# Fitting a helical minibinder to OLC1v1001525C1

A surface that mixes charged side chains, nonpolar groups and exposed loop backbone poses an awkward chemical problem: a binder must cover the greasy parts without stranding polar atoms away from water. The site on OLC1v1001525C1, from Oldenlandia corymbosa var. corymbosa, is such a surface. The structures and all effects on binding were computed, not measured.

The target, possibly one domain of the full protein: MFYDNFTYTHTHDGAKDNLNMKGSFSHDVKVKVPAAEAWKVYGTLRLSEVVRQRLPNVLSRLDVLEGDGGPGTKMHLVYPPGNPLGSLKEEFLVVDDQTMTKITQVYEGGYLNFGITLYRVTFRVVPDPEDDRGCTVKCTLDYEIREDSMANAGFVSIKALSYVMDAANDYLLSSSGVTN

The starting binder: MSRRERLEELERILERIARDFENFRRDFRKFIRDMIDYMRDVIENPDDFDEEDVEIQLDLYQDTMENLIRNFEDVVRYFFRIAEEYIRVARRRR

A model of the two together, with the target as the first chain:
């Protein structure tokens, strides 16, 4: 597979006498489209439309509960039957067109059923400083987990988000390209 | 901190980790059942599942299982580091 330019990290703050876990993953992908074009997808409900169309087996349903894609938007994500996450609800805490930054947080269900007390995703689109027709889409996943559930931290993974980013980036490249 | 206070602290940590193991056992068992139920659904309803979509879901299950096992190993190592410290403190004279 030729996605060798993506990276992710897992930060495990487990002091020896402290079981309070906070963690972070990151996944950054370079995309040969202008940052403003990438932001038209990542910073709007177009991302949800791309996911619905291209990844129905990652998320069976993706509904807007309220909002128009700006801050305060609430989404209902339903996973395929048998997925242990079941369903979850998230809110868009930040959608900032000037910094091209979107922050979402789960407020009900999904990961919260496994003792995870915070699950937050940040997307940021950064222009390529050397090529105005390119950008980097940066994804950070931050979580916190109860002291008596830390073995369940393994349910947190950026892998599903990497599939979402692949679909969105393929969409962007298809839309900007003459032919596939 | 007194020897007795330290021993009490270490005992509380060991007991908390024991609860963590029990929560993990319960949730891991549910995870495995959900995964098997998914596979059964694919077999029984092949026209409802595209082969590429099945591969993606299985990859996500594998990633999750590997992450759970890796993280569980870390908790096991922590448990035994606490147990060793507890023994060391218990062997000190007051």
């Amino acid at each position: 597979m030729f996605y060798d330019n993506f990276t992710y990290t897992h930060t495990h703050d487990g002091a020896k006498d402290n079981l309070n876990m906070k963690g972070s993953f990151s996944h950054d992908v370079k995309v040969k489209v202008p940052a403003a074009e990438a932001w038209k997808v990542y910073g709007t409900l177009r991302l949800s439309e791309v996911v619905r169309q291209r990844l129905p087996n990652v998320l069976s349903r993706l509904d807007v509960l309220e909002g128009d894609g700006g801050p305060g938007t609430k989404m209902h994500l339903v996973y395929p039957p048998g997925n242990p996450l079941g369903s979850l609800k998230e809110e868009f805490l930040v959608v900032d067109d000037q910094t091209m930054t979107k922050i979402t947080q789960v407020y009900e269900g999904g990961y919260l059923n496994f003792g995870i007390t915070l699950y937050r995703v940040t997307f940021r689109v950064v222009p390529d400083p050397e090529d105005d027709r390119g950008c980097t889409v940066k994804c950070t996943l931050d979580y916190e987990i109860r002291e008596d559930s830390m073995a369940n931290a393994g349910f947190v993974s950026i892998k599903a988000l990497s599939y979402v980013m692949d679909a969105a980036n393929d969409y962007l490249l298809s839309s900007s390209g003459v032919t596939n | 901190m007194s020897r007795r206070e330290r021993l009490e602290e270490l005992e509380r940590i060991l007991e908390r980790i024991a609860r963590d193991f029990e929560n993990f056992r319960r949730d891991f068992r549910k995870f495995i059942r959900d995964m098997i139920d998914y596979m059964r659904d694919v077999i029984e309803n092949p026209d409802d599942f595209d082969e590429e979509d099945v591969e993606i879901q299985l990859d996500l299950y594998q990633d999750t299982m590997e992450n759970l096992i890796r993280n569980f190993e870390d908790v096991v190592r922590y448990f035994f580091r606490i147990a060793e410290e507890y023994i060391r403190v218990a062997r000190r004279r007051r």

This 94-residue minibinder could not be placed on the target with confidence. Each variant was made from the running best and compared with it, and all mutations were in the binder.

## 1. Position 68

Mutating leucine 68 to methionine, in the second helix, was predicted to diminish binding. Methionine is also nonpolar, but unbranched and more flexible. Neither design had a reliable placement, so no contact explained the decline, and leucine stayed.

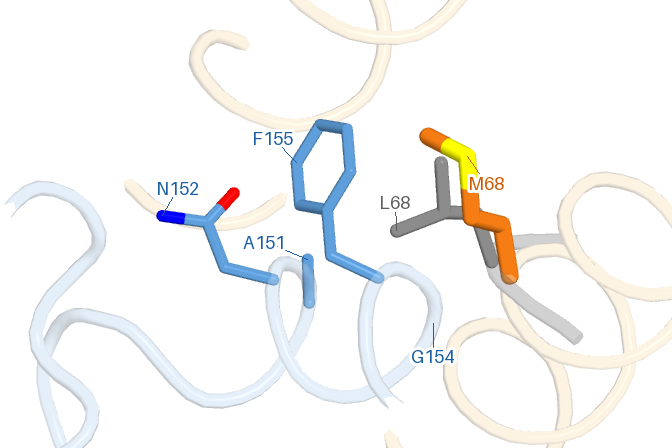
Leucine 68 to methionine near target Ala151, Asn152, Gly154 and Phe155, with the old side chain gray, the new one orange and the target's residues blue. Each close-up shows one of several predicted models, with close polar atoms joined by dashes; the text counts only contacts that most of the models share.

## 2. Position 16

Changing arginine 16 to asparagine, in the first helix, was predicted to leave binding about the same. The new amide lay against target Glu147 and hydrogen-bonded to it, whereas the arginine's partners were uncertain. That bond brought no clear benefit, and the starting design remained the running best.

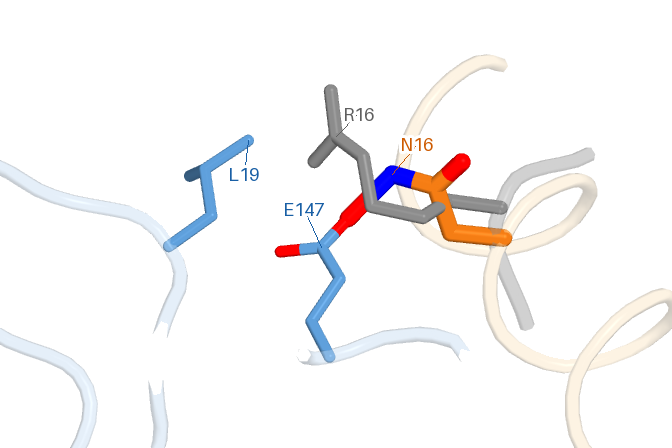
Arginine 16 to asparagine, with target Leu19 and Glu147.

## 3. Positions 34 and 53

Aspartate 34 to glutamate in the first helix, together with aspartate 53 to glutamate in the second, was predicted to be tolerated. Both mutations lengthened a side chain while preserving its charge. The binder's placement stayed uncertain, and neither was kept.

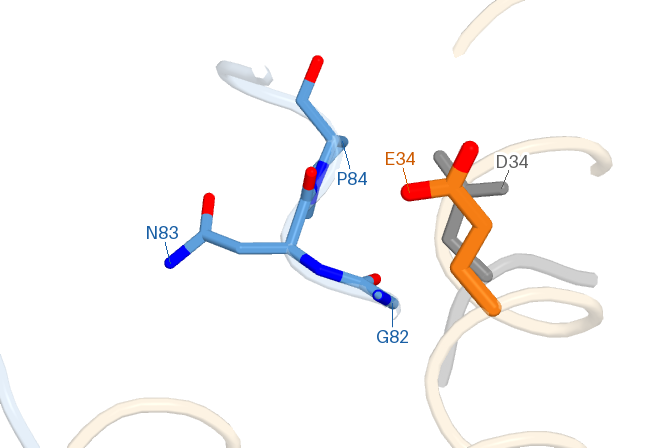
Aspartate 34 to glutamate, with target Gly82, Asn83 and Pro84.

## 4. Positions 60 and 81

Combining leucine 60 to asparagine with arginine 81 to tyrosine was predicted to be damaging. The second helix exchanged a nonpolar side chain for an amide, and a positive charge for an aromatic ring. With no dependable model of either complex, the cause could not be traced, and both mutations were dropped.

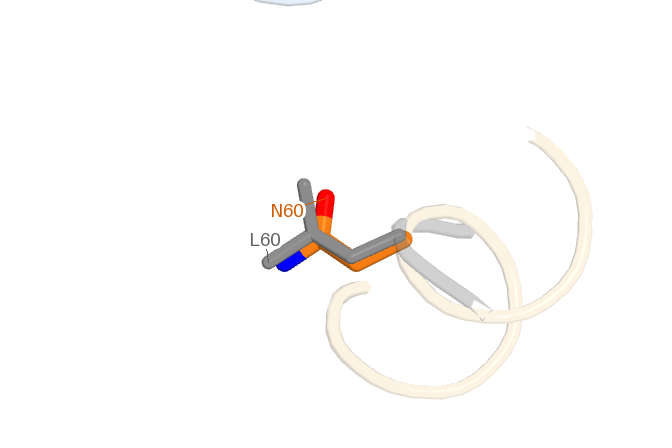
Leucine 60 to asparagine, with the old binder laid onto the new pose and no target residue near enough to draw.

## 5. Position 16

Mutating arginine 16 to isoleucine was predicted to stabilize the complex. The binder now had a credible placement, with Ile16 resting against target Glu147 and Asp148. An acidic loop might seem to call for arginine, but its residues also have carbon atoms to cover, and a compact, branched side chain may have done that better. This variant became the running best.

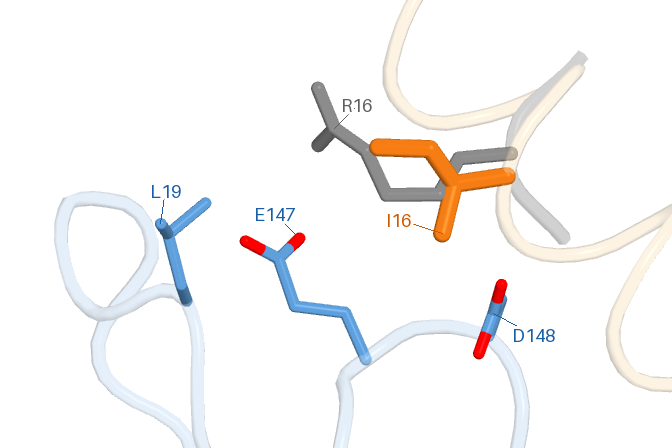
Arginine 16 to isoleucine, with target Leu19, Glu147 and Asp148.

## 6. Position 19

Replacing arginine 19 with tyrosine, in the first helix, had little predicted effect on binding. Arginine had lain against target Asp148 and formed a salt bridge with it, while tyrosine only grazed it.

Elsewhere, binder Asp20 gained a backbone-to-backbone hydrogen bond with target Asp148, and binder Leu68 met target Asn152. Binder Asn71 traded its hydrogen bonds to the backbone of target Met150 and Ala151 for packing against Ala151. Either the salt bridge mattered little or these adjustments offset its loss. Arginine was retained.

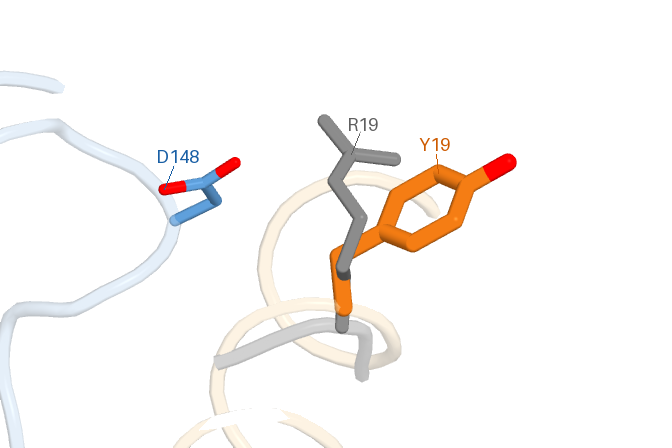
Arginine 19 to tyrosine, with target Asp148.

## 7. Position 68

The mutation of leucine 68 to tyrosine was predicted to destabilize the complex severely. Leucine had nestled against target Gly154 and Phe155, but with tyrosine the binder's placement became uncertain. Glycine lets a partner approach the backbone closely, probably leaving little room for a large ring. Since methionine had also fared worse, leucine's shape seemed to matter as well as its nonpolar character. Leucine stayed.

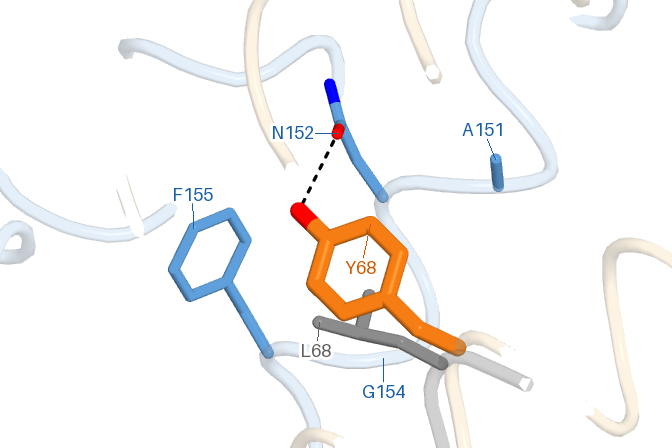
Leucine 68 to tyrosine, with target Ala151, Asn152, Gly154 and Phe155.

## 8. Positions 9 and 78

Pairing glutamate 9 to phenylalanine with tyrosine 78 to alanine was predicted to be advantageous. In the first helix, Glu9 had been close to the like charge of target Asp17, whereas Phe9 found no consistent partner. In the second, Tyr78 had leaned on target Met150, and Ala78 met target Tyr3 as the binder shifted.

Relief of repulsion or removal of bulk could have helped, but neither mutation was tested alone. The contacts of binder Asp20, Leu68 and Asn71 changed just as in variant 6, where they had brought no net gain. Both mutations entered the running best.

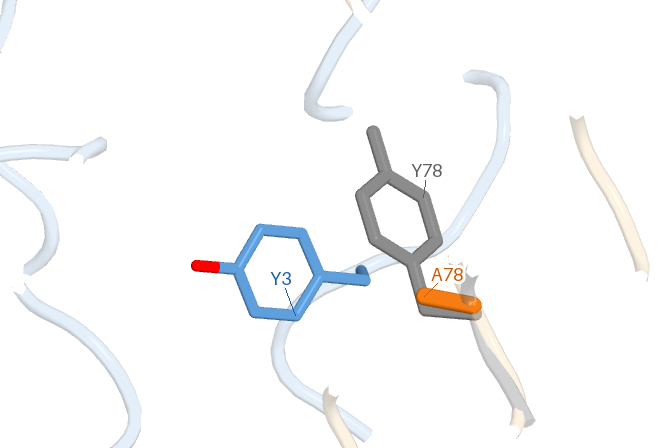
Tyrosine 78 to alanine, with target Tyr3 and the old binder laid onto the new pose.

## 9. Position 71

Shortening asparagine 71 to serine, in the second helix, was predicted to boost binding. Asparagine had been resting against target Ala151 and Ala153. Serine preserved that packing and added hydrogen bonds to the backbone of target Ala151 and Gly154. A small hydroxyl group can donate and accept hydrogen bonds in a tight space, which plausibly suited this stretch of small residues. The mutation was carried forward.

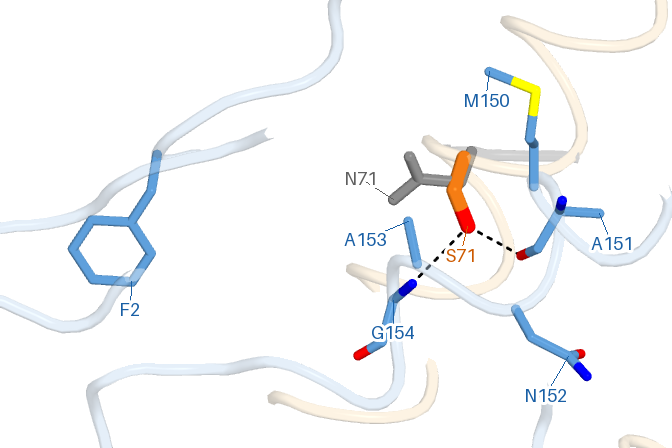
Asparagine 71 to serine, with target Phe2 and the segment from Met150 to Gly154.

## 10. Position 50

Changing aspartate 50 to tyrosine, in the binder's connecting loop, was predicted to be neutral. Aspartate had no lasting contact with the target, and tyrosine merely brushed target Asn57, although binder Ile56 gained packing against target Val58. The position seemed too peripheral for a ring to bury much surface, and the mutation was not kept.

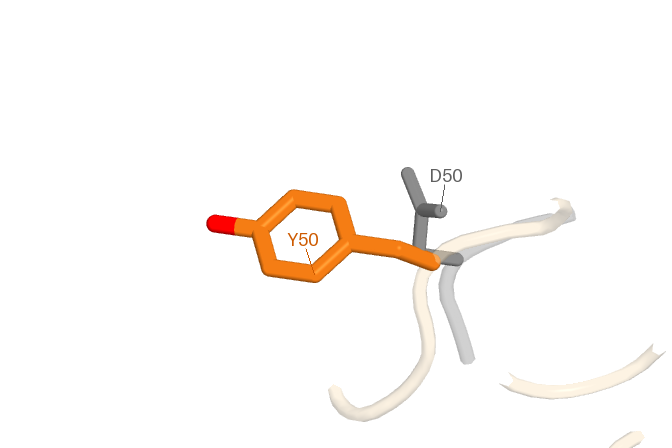
Aspartate 50 to tyrosine, with no target residue near enough to draw.

## 11. Positions 16 and 23

Isoleucine 16 to asparagine, combined with asparagine 23 to arginine, was predicted to destabilize the complex. Asn16 only skimmed target Glu147 and Asp148, which isoleucine had covered. Position 23, also in the first helix, gave up its hydrogen bond to the backbone of target Asp148. The arginine there formed a salt bridge with that residue and a hydrogen bond to target Ser149, but approached the like charge of target Arg146.

Binder Arg19 lost its own salt bridge to target Asp148, while binder Phe9 reached target His10. The new ion pair thus only replaced an old one. Either mutation could have caused the decline, and both were discarded.

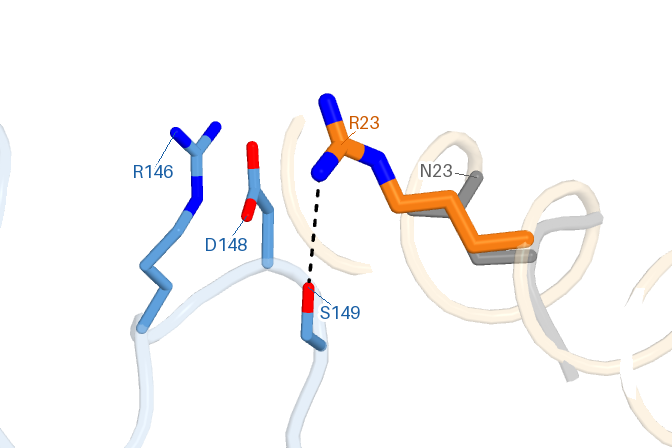
Asparagine 23 to arginine, with target Arg146, Asp148 and Ser149.

## 12. Positions 16 and 53

With isoleucine 16 to asparagine and aspartate 53 to asparagine, binding was predicted to diminish. Asn16 touched and hydrogen-bonded to target Glu147 but no longer covered target Asp148. Asp53 had lain against target Asn57; Asn53 kept that contact, added target Leu55 and hydrogen-bonded to the backbone of target Arg54 and Asn57.

The binder shifted, its Asp50 backbone bonding to target Asn57 and its Ile56 meeting target Val58. These additions did not rescue the variant, which was set aside. Losing Ile16, as in variant 11, was a plausible cause, though not isolated here.

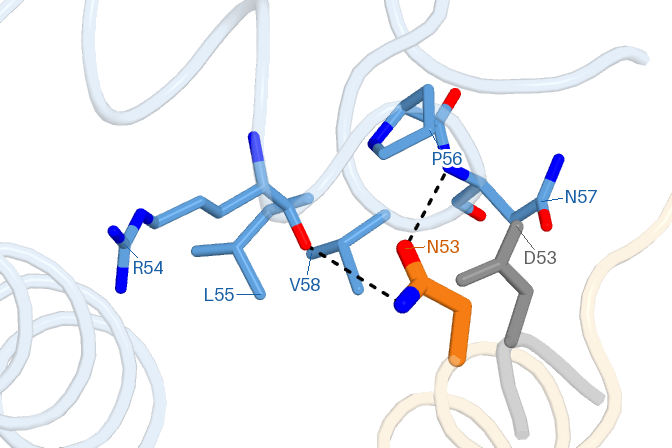
Aspartate 53 to asparagine, with the target segment from Arg54 to Val58.

## 13. Position 13

Mutating isoleucine 13 to arginine, in the first helix, was predicted to be tolerated. Packing against target Tyr8 gave way to a salt bridge with target Glu147, and binder Ser71 lost touch with target Ala153. The ion pair may have roughly repaid the lost packing. The running best kept isoleucine.

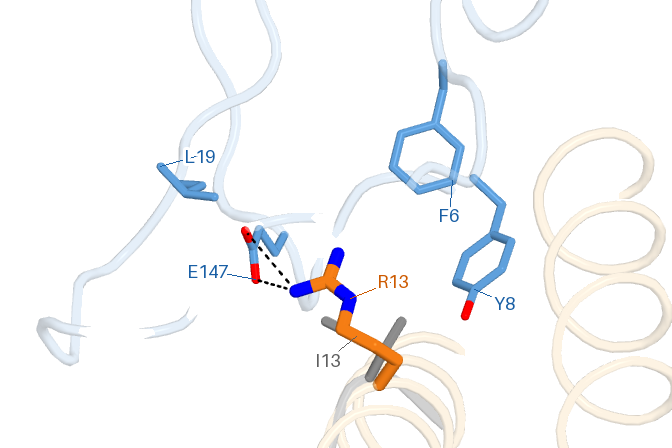
Isoleucine 13 to arginine, with target Phe6, Tyr8, Leu19 and Glu147.

## 14. Position 19

Swapping arginine 19 to lysine left predicted binding essentially unchanged. Lysine maintained the salt bridge to target Asp148 and also packed against it. Given that tyrosine had been tolerated too, this position appeared permissive, with no strict need for a positive charge. Arginine stayed.

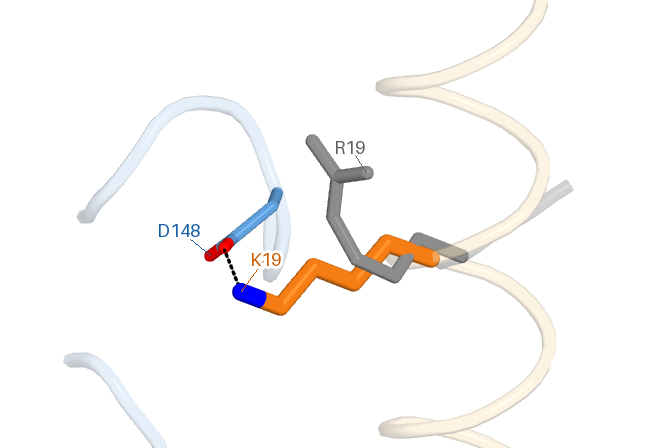
Arginine 19 to lysine, with target Asp148.

## 15. Positions 27 and 68

Making aspartate 27 to glutamate alongside leucine 68 to glycine was predicted to be highly damaging. In the first helix, Asp27 had lain against target Phe114 and Phe155 and hydrogen-bonded to target Asn152. Leu68 had covered target Asn152, Gly154 and Phe155. The variant could no longer be placed reliably.

Glycine removes side-chain packing and tends to weaken helices, while the longer glutamate may have fitted poorly. Their shares of the loss could not be separated, and neither was kept.

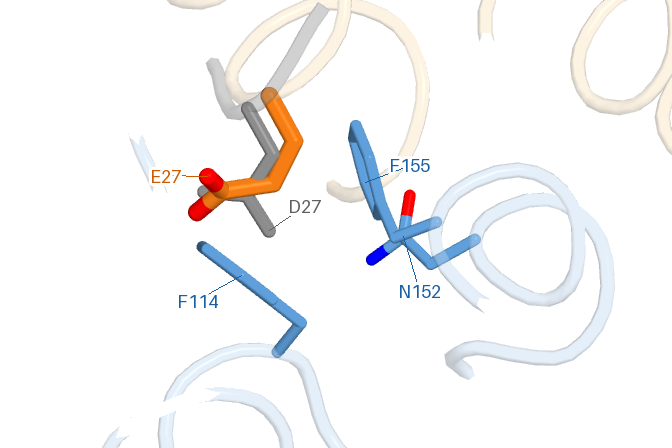
Aspartate 27 to glutamate, with target Phe114, Asn152 and Phe155.

## 16. Position 16

Trimming isoleucine 16 to alanine was predicted to diminish binding sharply. Alanine still touched target Glu147 but no longer reached target Asp148, and a new contact between binder Arg12 and target Leu19 did not compensate. Taken with the arginine and asparagine variants, this suggested that the position needed enough nonpolar bulk to cover both acidic residues. Isoleucine was retained.

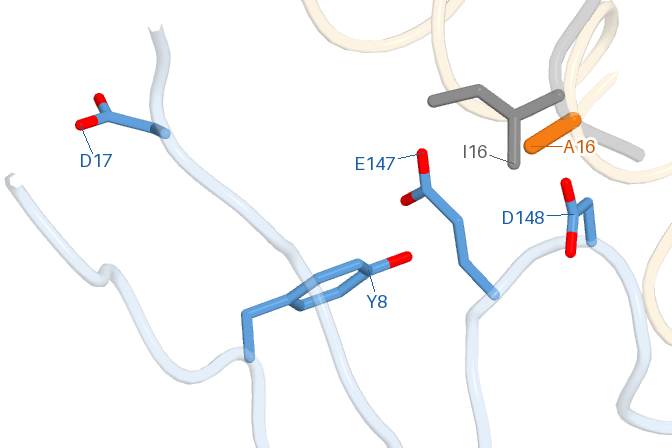
Isoleucine 16 to alanine, with target Tyr8, Asp17, Glu147 and Asp148.

## 17. Position 60

Changing leucine 60 to aspartate was predicted to destabilize the complex greatly. Leucine had packed against target Lys159, Ala160 and Tyr163, whereas the variant had no trustworthy placement. Despite the nearby lysine, this patch probably offered mainly carbon surface, where a carboxylate would be costly to bury. The decline in variant 4, which included asparagine here, was consistent with that reading. Leucine stayed.

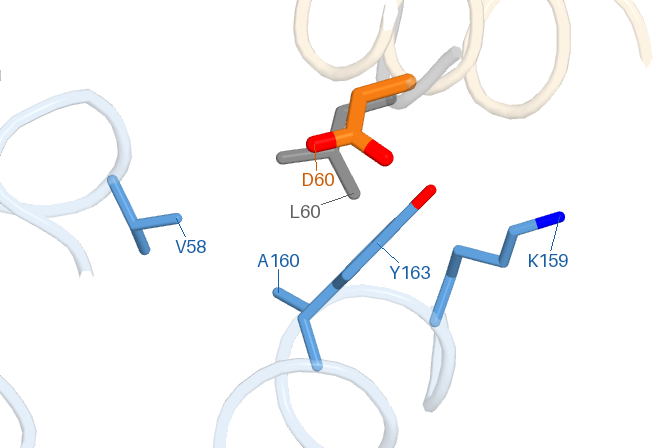
Leucine 60 to aspartate, with target Val58, Lys159, Ala160 and Tyr163 and the variant laid onto the earlier design's pose.

## The final design

Variant 9 was the best overall. It carried glutamate 9 to phenylalanine, arginine 16 to isoleucine, asparagine 71 to serine and tyrosine 78 to alanine. It was predicted to bind far better than the starting design, with a confidently modelled interface.

Its sequence: MSRRERLEFLERILEIIARDFENFRRDFRKFIRDMIDYMRDVIENPDDFDEEDVEIQLDLYQDTMENLIRSFEDVVRAFFRIAEEYIRVARRRR

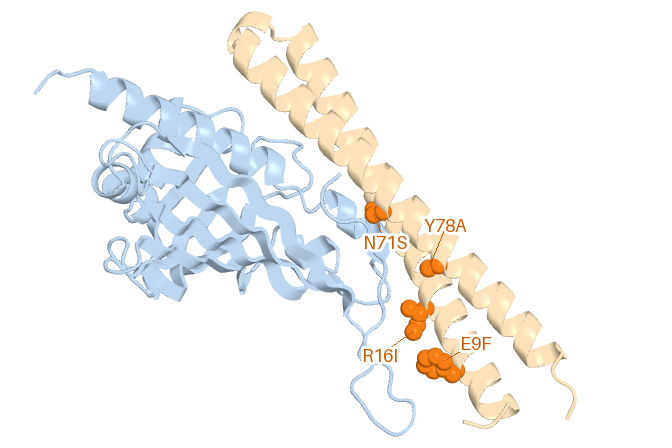
The whole final complex, with the target pale blue, the binder pale orange and the side chains that differ from the start as orange spheres.

## What this target wants from a binder

The predictions favored medium-sized, branched, nonpolar side chains at three binder positions. Ile16 covered target Glu147 and Asp148, Leu60 lay on target Lys159, Ala160 and Tyr163, and Leu68 fitted against target Asn152, Gly154 and Phe155. At position 71 they favored a small hydroxyl that could bond to the target's backbone. Phe9 and Ala78, the latter finally resting on target Phe6, were supported only as a pair.

Other modelled contacts were not tested individually. Binder Asp20 and Asn23 bonded to the backbone of the target's Asp148 to Ala151 stretch, and binder Asp27 to target Asn152. Binder Phe31 covered target Pro84 and Phe155, and binder Asp59 paired with target Lys159. Positions 13, 19 and 50 accepted quite different side chains with little predicted change.

The predictions argued against alanine, arginine or asparagine at position 16, a carboxylate at 60, and methionine or tyrosine at 68. They also gave no reason to trade close nonpolar packing for a charge merely because the target presented an opposite charge nearby.